# Designing a Minibinder Against an RNA Methyltransferase

The target is an RNA methyltransferase from Desertihabitans, possibly one domain of it. No binding measurement lies behind anything below: the structures and the outcomes alike are computed predictions.

Target sequence: MEELEDRVRATLAGHEDVREVRMFGYRCFMVGEKLRVGVGGAGGLLVRTGPERYQEALGWPGARPALMKDRPMPGWVDVDAATLGTVEALRRWVGLSLEQ

Starting binder, 87 residues: SKDEYYKAAAKLVDELESMLKKKPVEEFTAEELRRALELAYELKEVDEYIVENVLEDEEDKIVAALVGIRSVEKFIEEAERLLKEKQ

## Helix 3 beside Y26

Q: The starting design is the first baseline. Is V67K expected to increase the affinity of the binder for the target?

A: Yes, a large increase is expected, and V67K joins the baseline. The starting design has no pose predicted with confidence, so V67 has no reliable contacts to compare. In the new model, K67 on binder helix 3 lies against target strand residues Y26 and L46 and forms a salt bridge with target D78. A likely reason is that lysine offers both a long chain for the surface and a charge for D78, where valine has no charge.

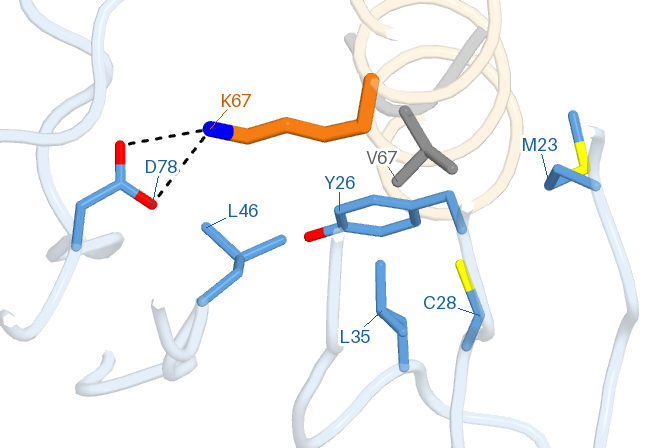
Close-up of V67K with target residues M23, Y26, C28, L35, L46 and D78; in this and later close-ups the old side chain is gray, the new one orange and the target blue. Here and below, any dashes link polar atoms that lie close in one sampled model; only those that persist from model to model count as bonds in the text.

Q: Does the pair K67G and G68R leave binding unchanged?

A: No, binding is predicted to go down, so the baseline stands. G67 only grazes Y26, and the contact with L46 and the salt bridge with D78 are gone. Next to it, R68 gains a contact with target M23, where G68 merely brushed M23 and F24. Binder V51, E52 and V63 pick up new contacts, but S71 loses its hydrogen bond to the backbone of F24. Glycine has no side chain to replace what lysine did, which may explain the loss, though R68 arrives with it.

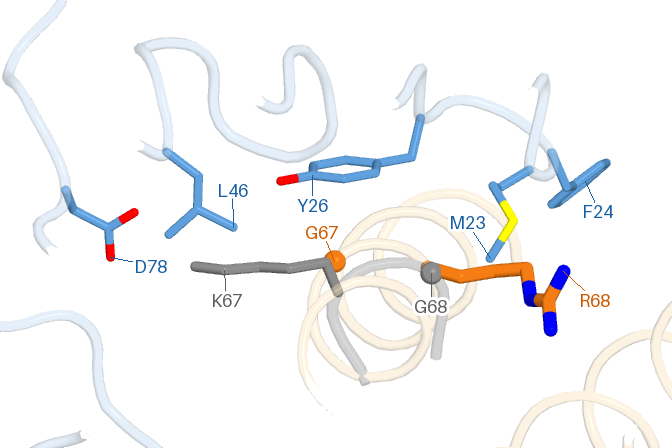
Close-up of K67G and G68R with target residues M23, F24, Y26, L46 and D78.

## Helices 1 and 3 across the target sheet

Q: Predict the consequence of V13L plus A64W for target engagement.

A: Probably much weaker engagement; the baseline is kept. On helix 1, residue 13 trades target F24 for R22 and G25. On helix 3, A64 makes only light contact, while W64 spreads over Y26, C28, L35, V37, G38, L46 and W76. The whole pose shifts: binder E17 and L43 lose F24, and E59 loses its hydrogen bond to W76. Tryptophan's bulk may push the helix out of place, but the two mutations are not separated.

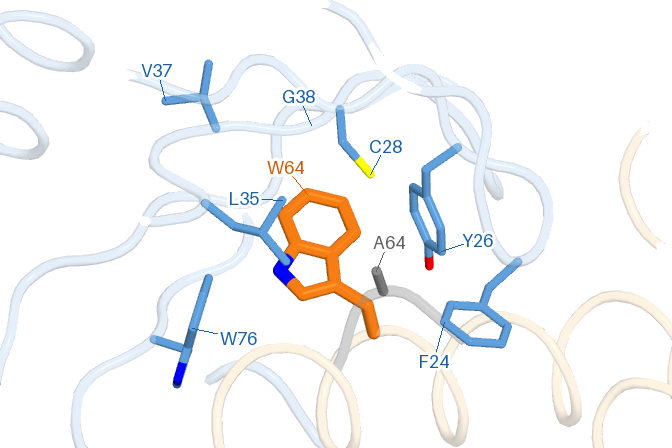
Close-up of A64W with target residues F24, Y26, C28, L35, V37, G38 and W76.

Q: Are E17R and K67T together expected to increase the affinity of the binder for the target?

A: No; a decrease is expected, and neither mutation is kept. In the baseline, E17 on helix 1 touches R22 and F24 and forms a salt bridge with R22. R17 puts a positive charge beside that positive residue, so repulsion is a plausible cost. T67 keeps Y26 and reaches C28, but gives up L46 and D78. The pose moves, and E59 gains salt bridges with K34 and R48 while D14 loses its own with R22.

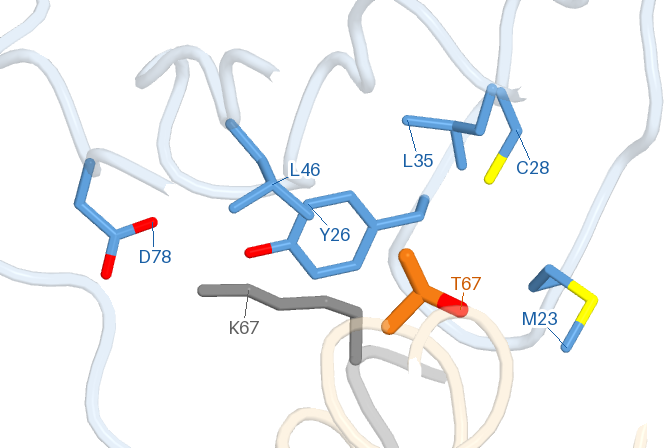
Close-up of K67T with target residues M23, Y26, C28, L35, L46 and D78.

## Helix 3 beside W76

Q: Does E59D leave binding unchanged?

A: No, binding is predicted to go down, and the baseline keeps E59. That glutamate, on helix 3, lies against target W76 and hydrogen-bonds to it. D59 has no lasting contact with the target. The charge is the same, so the shorter side chain probably falls short of W76. This mutation is made alone, so the predicted loss belongs to it, in this baseline.

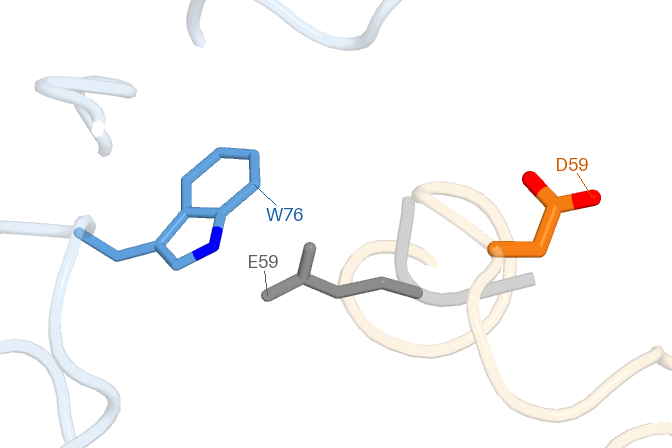
Close-up of E59D with target residue W76.

## Around M23 and F24

Q: Predict the consequence of combining E17D, L20I, L43Q and A64F for target engagement.

A: Probably weaker engagement, and the baseline is unchanged. D17 keeps the salt bridge with R22 but loses F24. I20 still covers F24, whereas Q43 only skims the spot where L43 sat against it. F64 settles on V21, M23 and L35. The pose shifts, and S71 loses its hydrogen bond to the backbone of F24. Polar glutamine may suit the F24 ring less well than leucine, but the four mutations cannot be told apart.

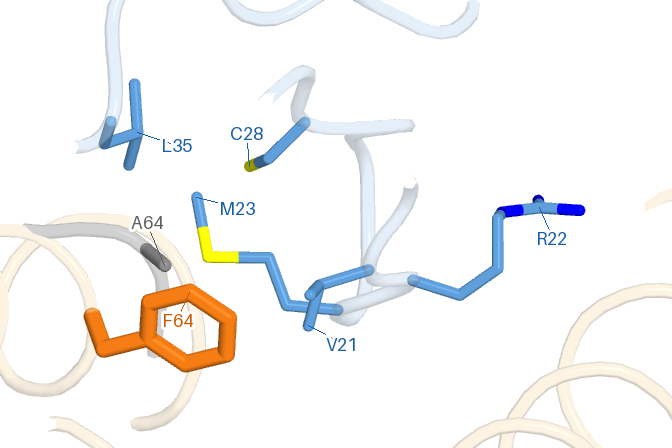
Close-up of A64F with target residues V21, R22, M23, C28 and L35.

Q: Is the set A10E, E59D, A64Y and S71N expected to increase the affinity of the binder for the target?

A: Yes, an increase is expected, and all four mutations enter the baseline. A10, on helix 1, has no lasting contact; E10 touches R22 and forms a salt bridge with R27, as opposite charges allow. D59 now pairs with R48 instead of reaching W76. Y64 rests on M23. N71 keeps the hydrogen bond to the backbone of F24 and covers F24 itself. Elsewhere, binder K2 pairs with E33 and D3 with R19, while L43 loses F24 and K67 loses L46. E59D alone is predicted to hurt, so its effect seems to depend on its companions, and no single mutation can claim the gain.

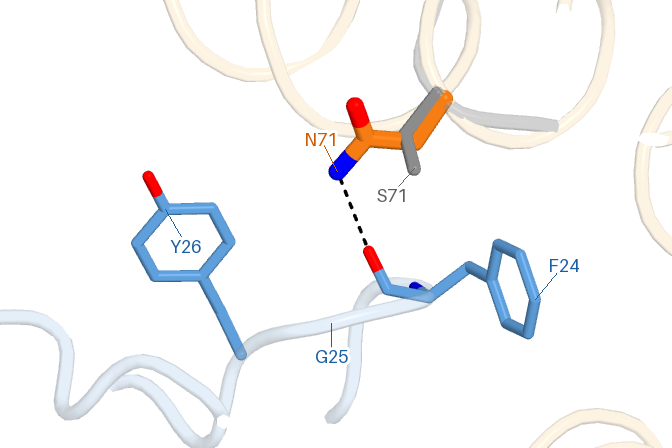
Close-up of S71N, with the old binder laid onto the new pose, and target residues F24, G25 and Y26.

## Position 64 over M23

Q: Does the set E10F, L16F, D60N and Y64N leave binding unchanged?

A: No, binding is predicted to go down by a large margin, so the baseline remains. Its E10 serves R22 and R27, L16 covers F24, Y64 covers M23, and D60 touches K34 and L35, hydrogen-bonds to the backbone of L35 and pairs with R48. The model of the new design is too uncertain to show what replaces any of this. N60 lacks the charge that D60 offers R48, one possible cost among four mutations.

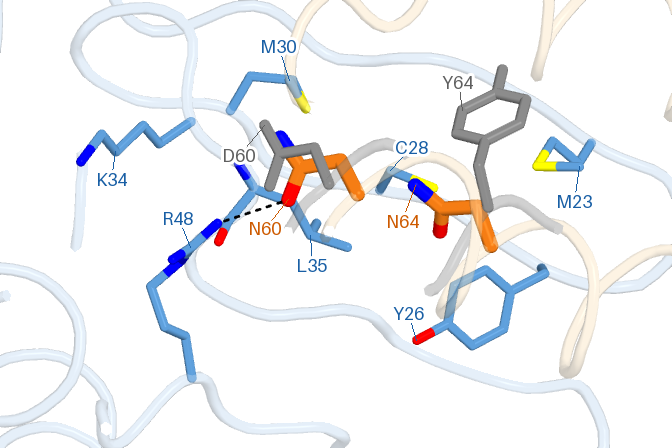
Close-up of D60N and Y64N with target residues M23, Y26, C28, M30, K34, L35 and R48.

Q: Predict the consequence of Y64E for target engagement.

A: Probably much weaker engagement; Y64 stays in the baseline. E64 still touches M23, so the direct contact does not explain the size of the loss. Farther off, Y6 loses R19, E10 loses its salt bridge with R27, and D57 loses K34. Glutamate swaps an aromatic ring for a charge, which may suit the nonpolar M23 less well.

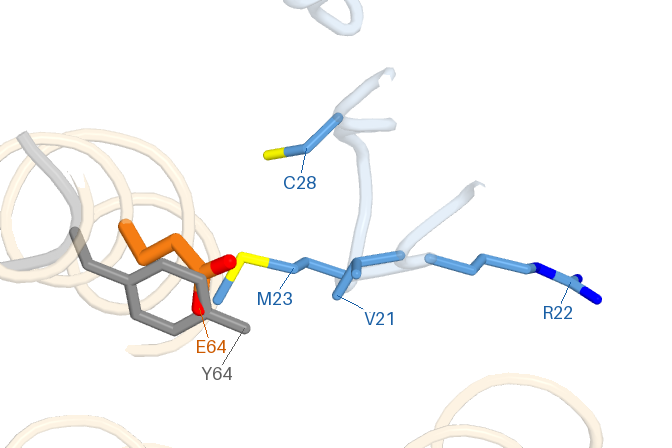
Close-up of Y64E with target residues V21, R22, M23 and C28.

Q: Is Y64M expected to increase the affinity of the binder for the target?

A: No; a large decrease is expected, and Y64 is retained. No reliable pose comes with M64, so its contacts cannot be compared with tyrosine's hold on M23. Methionine is nonpolar but has no aromatic ring, so the ring may matter here. The contacts cannot settle it.

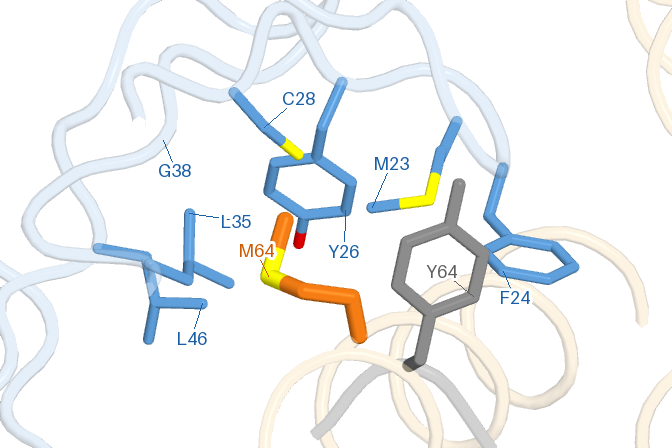
Close-up of Y64M with target residues M23, F24, Y26, C28, L35, G38 and L46.

## Position 67 and its partners

Q: Does the pair Y6I and K67M leave binding unchanged?

A: No, binding is predicted to go down sharply, and the baseline is not altered. Y6 on helix 1 covers R19 and V21; I6 has no lasting contact. In this baseline K67 touches Y26 and M73, hydrogen-bonds to the backbone of target L67 and pairs with D78. M67 instead spreads over M23, Y26, C28, L35, G38 and L46. The pose shifts, and the salt bridges of K2 with E33 and D3 with R19 vanish. Methionine cannot replace lysine's charge, a likely part of the cost.

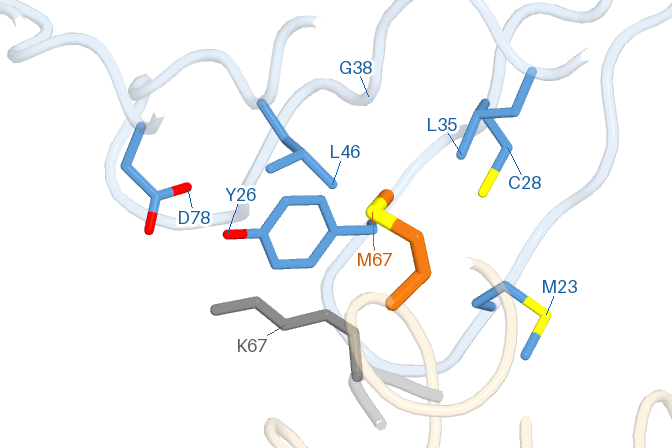
Close-up of K67M with target residues M23, Y26, C28, L35, G38, L46 and D78.

Q: Predict the consequence of D59N with K67P for target engagement.

A: Probably much weaker engagement, so neither is adopted. D59 has a salt bridge with R48; N59 just skims R48 and W76. P67 keeps Y26 and touches M68, but loses M73, the hydrogen bond to L67 and the salt bridge with D78. Both replacements are uncharged, so two salt bridges go at once, which fits the result without dividing the blame.

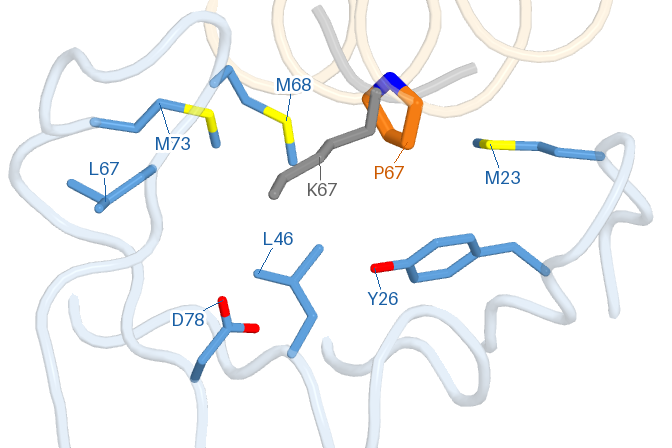
Close-up of K67P with target residues M23, Y26, L46, L67, M68, M73 and D78.

## Helix 1 beside R22

Q: Is the set A9W, E10Q, D14Y and G68M expected to increase the affinity of the binder for the target?

A: No; a large decrease is expected, and the baseline holds. There, A9 only brushes R22, E10 touches R22 and pairs with R27, D14 pairs with R22, and G68 lightly meets M23 and F24. The new model gives no trustworthy pose. Q10 and Y14 remove two negative charges near target arginines, a plausible but unisolated cause.

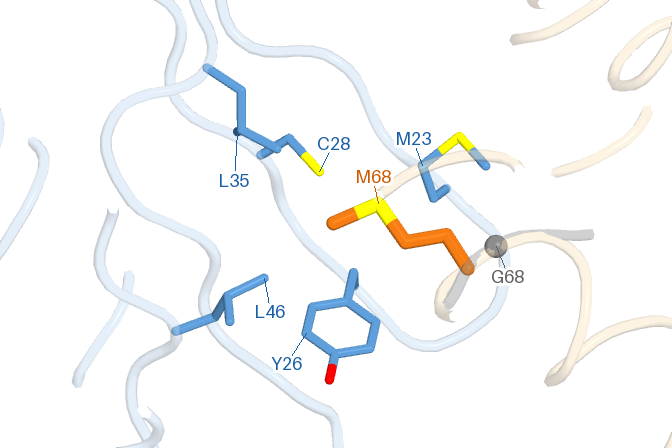
Close-up of G68M with target residues M23, Y26, C28, L35 and L46.

## Helix 3 along the M68 and K69 loop

Q: Does the pair E4A and L66D leave binding unchanged?

A: No, binding is predicted to go up, and both mutations join the baseline. Residue 4 has no lasting contact before or after. L66 touches M68 in the target loop; D66 keeps that contact and adds a hydrogen bond to the backbone of K69, which leucine's side chain cannot make. Binder V63 also reaches M68, and binder R70 pairs with target D70, while E10 loses its salt bridge with R27. The contacts point toward L66D, but the pair is not split.

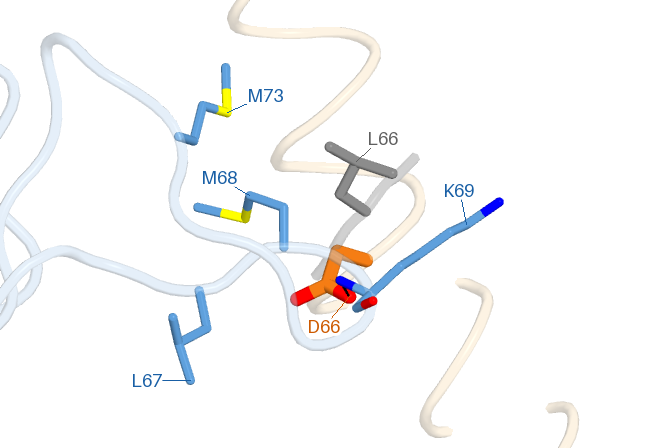
Close-up of L66D with target residues L67, M68, K69 and M73.

## The K34 and L35 edge

Q: Predict the consequence of E10A plus D60A for target engagement.

A: Probably no change in engagement; the baseline keeps E10 and D60. A10 still touches R22. A60 keeps L35 but gives up K34, the hydrogen bond to the backbone of L35 and the salt bridge with R48. Neighboring D57 takes up a hydrogen bond to that backbone and D59 a salt bridge with R48, so nearby acids may compensate.

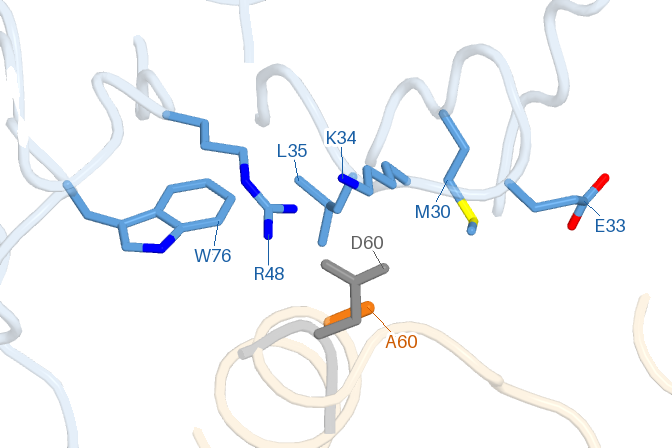
Close-up of D60A with target residues M30, E33, K34, L35, R48 and W76.

Q: Is the set Y6W, D59I, D60Y and K67I expected to increase the affinity of the binder for the target?

A: No; a large decrease is expected, and none is taken up. W6 keeps V21 but loses R19. I59 still covers M73 and W76 but loses D59's hydrogen bond to W76, since its side chain is nonpolar. Y60 moves to M30, and I67 holds Y26 and M68 just as K67 does. K2 and D3 also lose their salt bridges. Any of these could contribute.

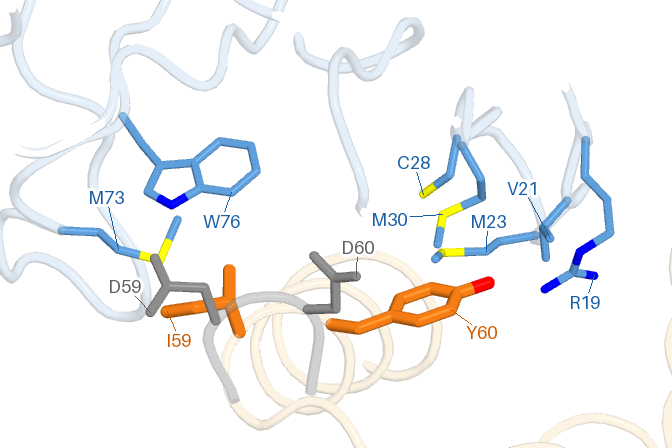
Close-up of D60Y and D59I with target residues R19, V21, M23, C28, M30, M73 and W76.

Q: Does the set A9W, L16P, D60M and I62Q leave binding unchanged?

A: No, binding is predicted to go down, and the baseline stands. W9 gains R22 and M23, and M60 covers V21, C28, M30 and L35. Against that, P16 loses F24, Q62 only grazes the M68 and M73 that I62 covers, and the salt bridges of K2 and D3 disappear. Proline fits poorly inside a helix, which may help explain the loss.

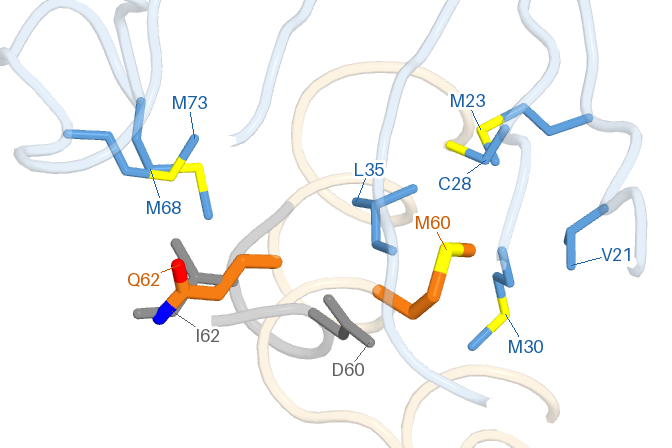
Close-up of D60M and I62Q with target residues V21, M23, C28, M30, L35, M68 and M73.

## The final complex and what the target wants

The best design overall carries V67K, A10E, E59D, A64Y, S71N, E4A and L66D. It is predicted to bind far better than the start, with a confidently modelled interface.

Final binder: SKDAYYKAAEKLVDELESMLKKKPVEEFTAEELRRALELAYELKEVDEYIVENVLEDEDDKIVYADKGIRNVEKFIEEAERLLKEKQ

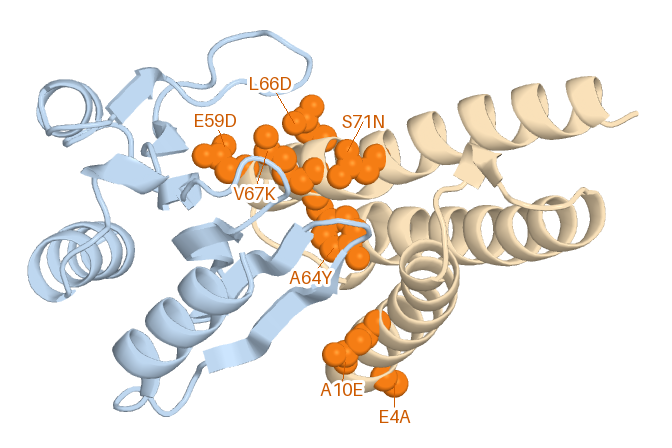
The whole final complex, target pale blue and binder pale orange, with the side chains that differ from the start as orange spheres.

The predictions favor a two-helix grip. On helix 1, nonpolar V13, L16 and L20 surround F24, Y6 covers R19 and V21, and acids suit the arginines: D3 at R19 and E17 at R22. Position 10 looks forgiving, since alanine there, paired with D60A, costs nothing.

On helix 3, position 67 favors lysine. V67K alone brings a large predicted gain, and glycine, threonine, methionine, proline and isoleucine all appear in weaker designs, though always with other mutations. The D78 salt bridge is absent from the final pose, so it may not be the whole story. Position 64 favors tyrosine in the later baseline, where glutamate and methionine each fail alone; tryptophan and phenylalanine fail only in company, in an earlier one. Position 59 favors an acid that can reach W76 or R48, and which acid is better depends on the surroundings. Position 60 tolerates alanine. I62 and V63 supply nonpolar cover near M68, D66 and N71 hydrogen-bond to the target backbone, and R70 pairs with D70.

What to avoid, on these predictions, is positive charge facing R22, proline within the helices, and large side chains that shift the pose: new contacts gained that way often come with losses elsewhere.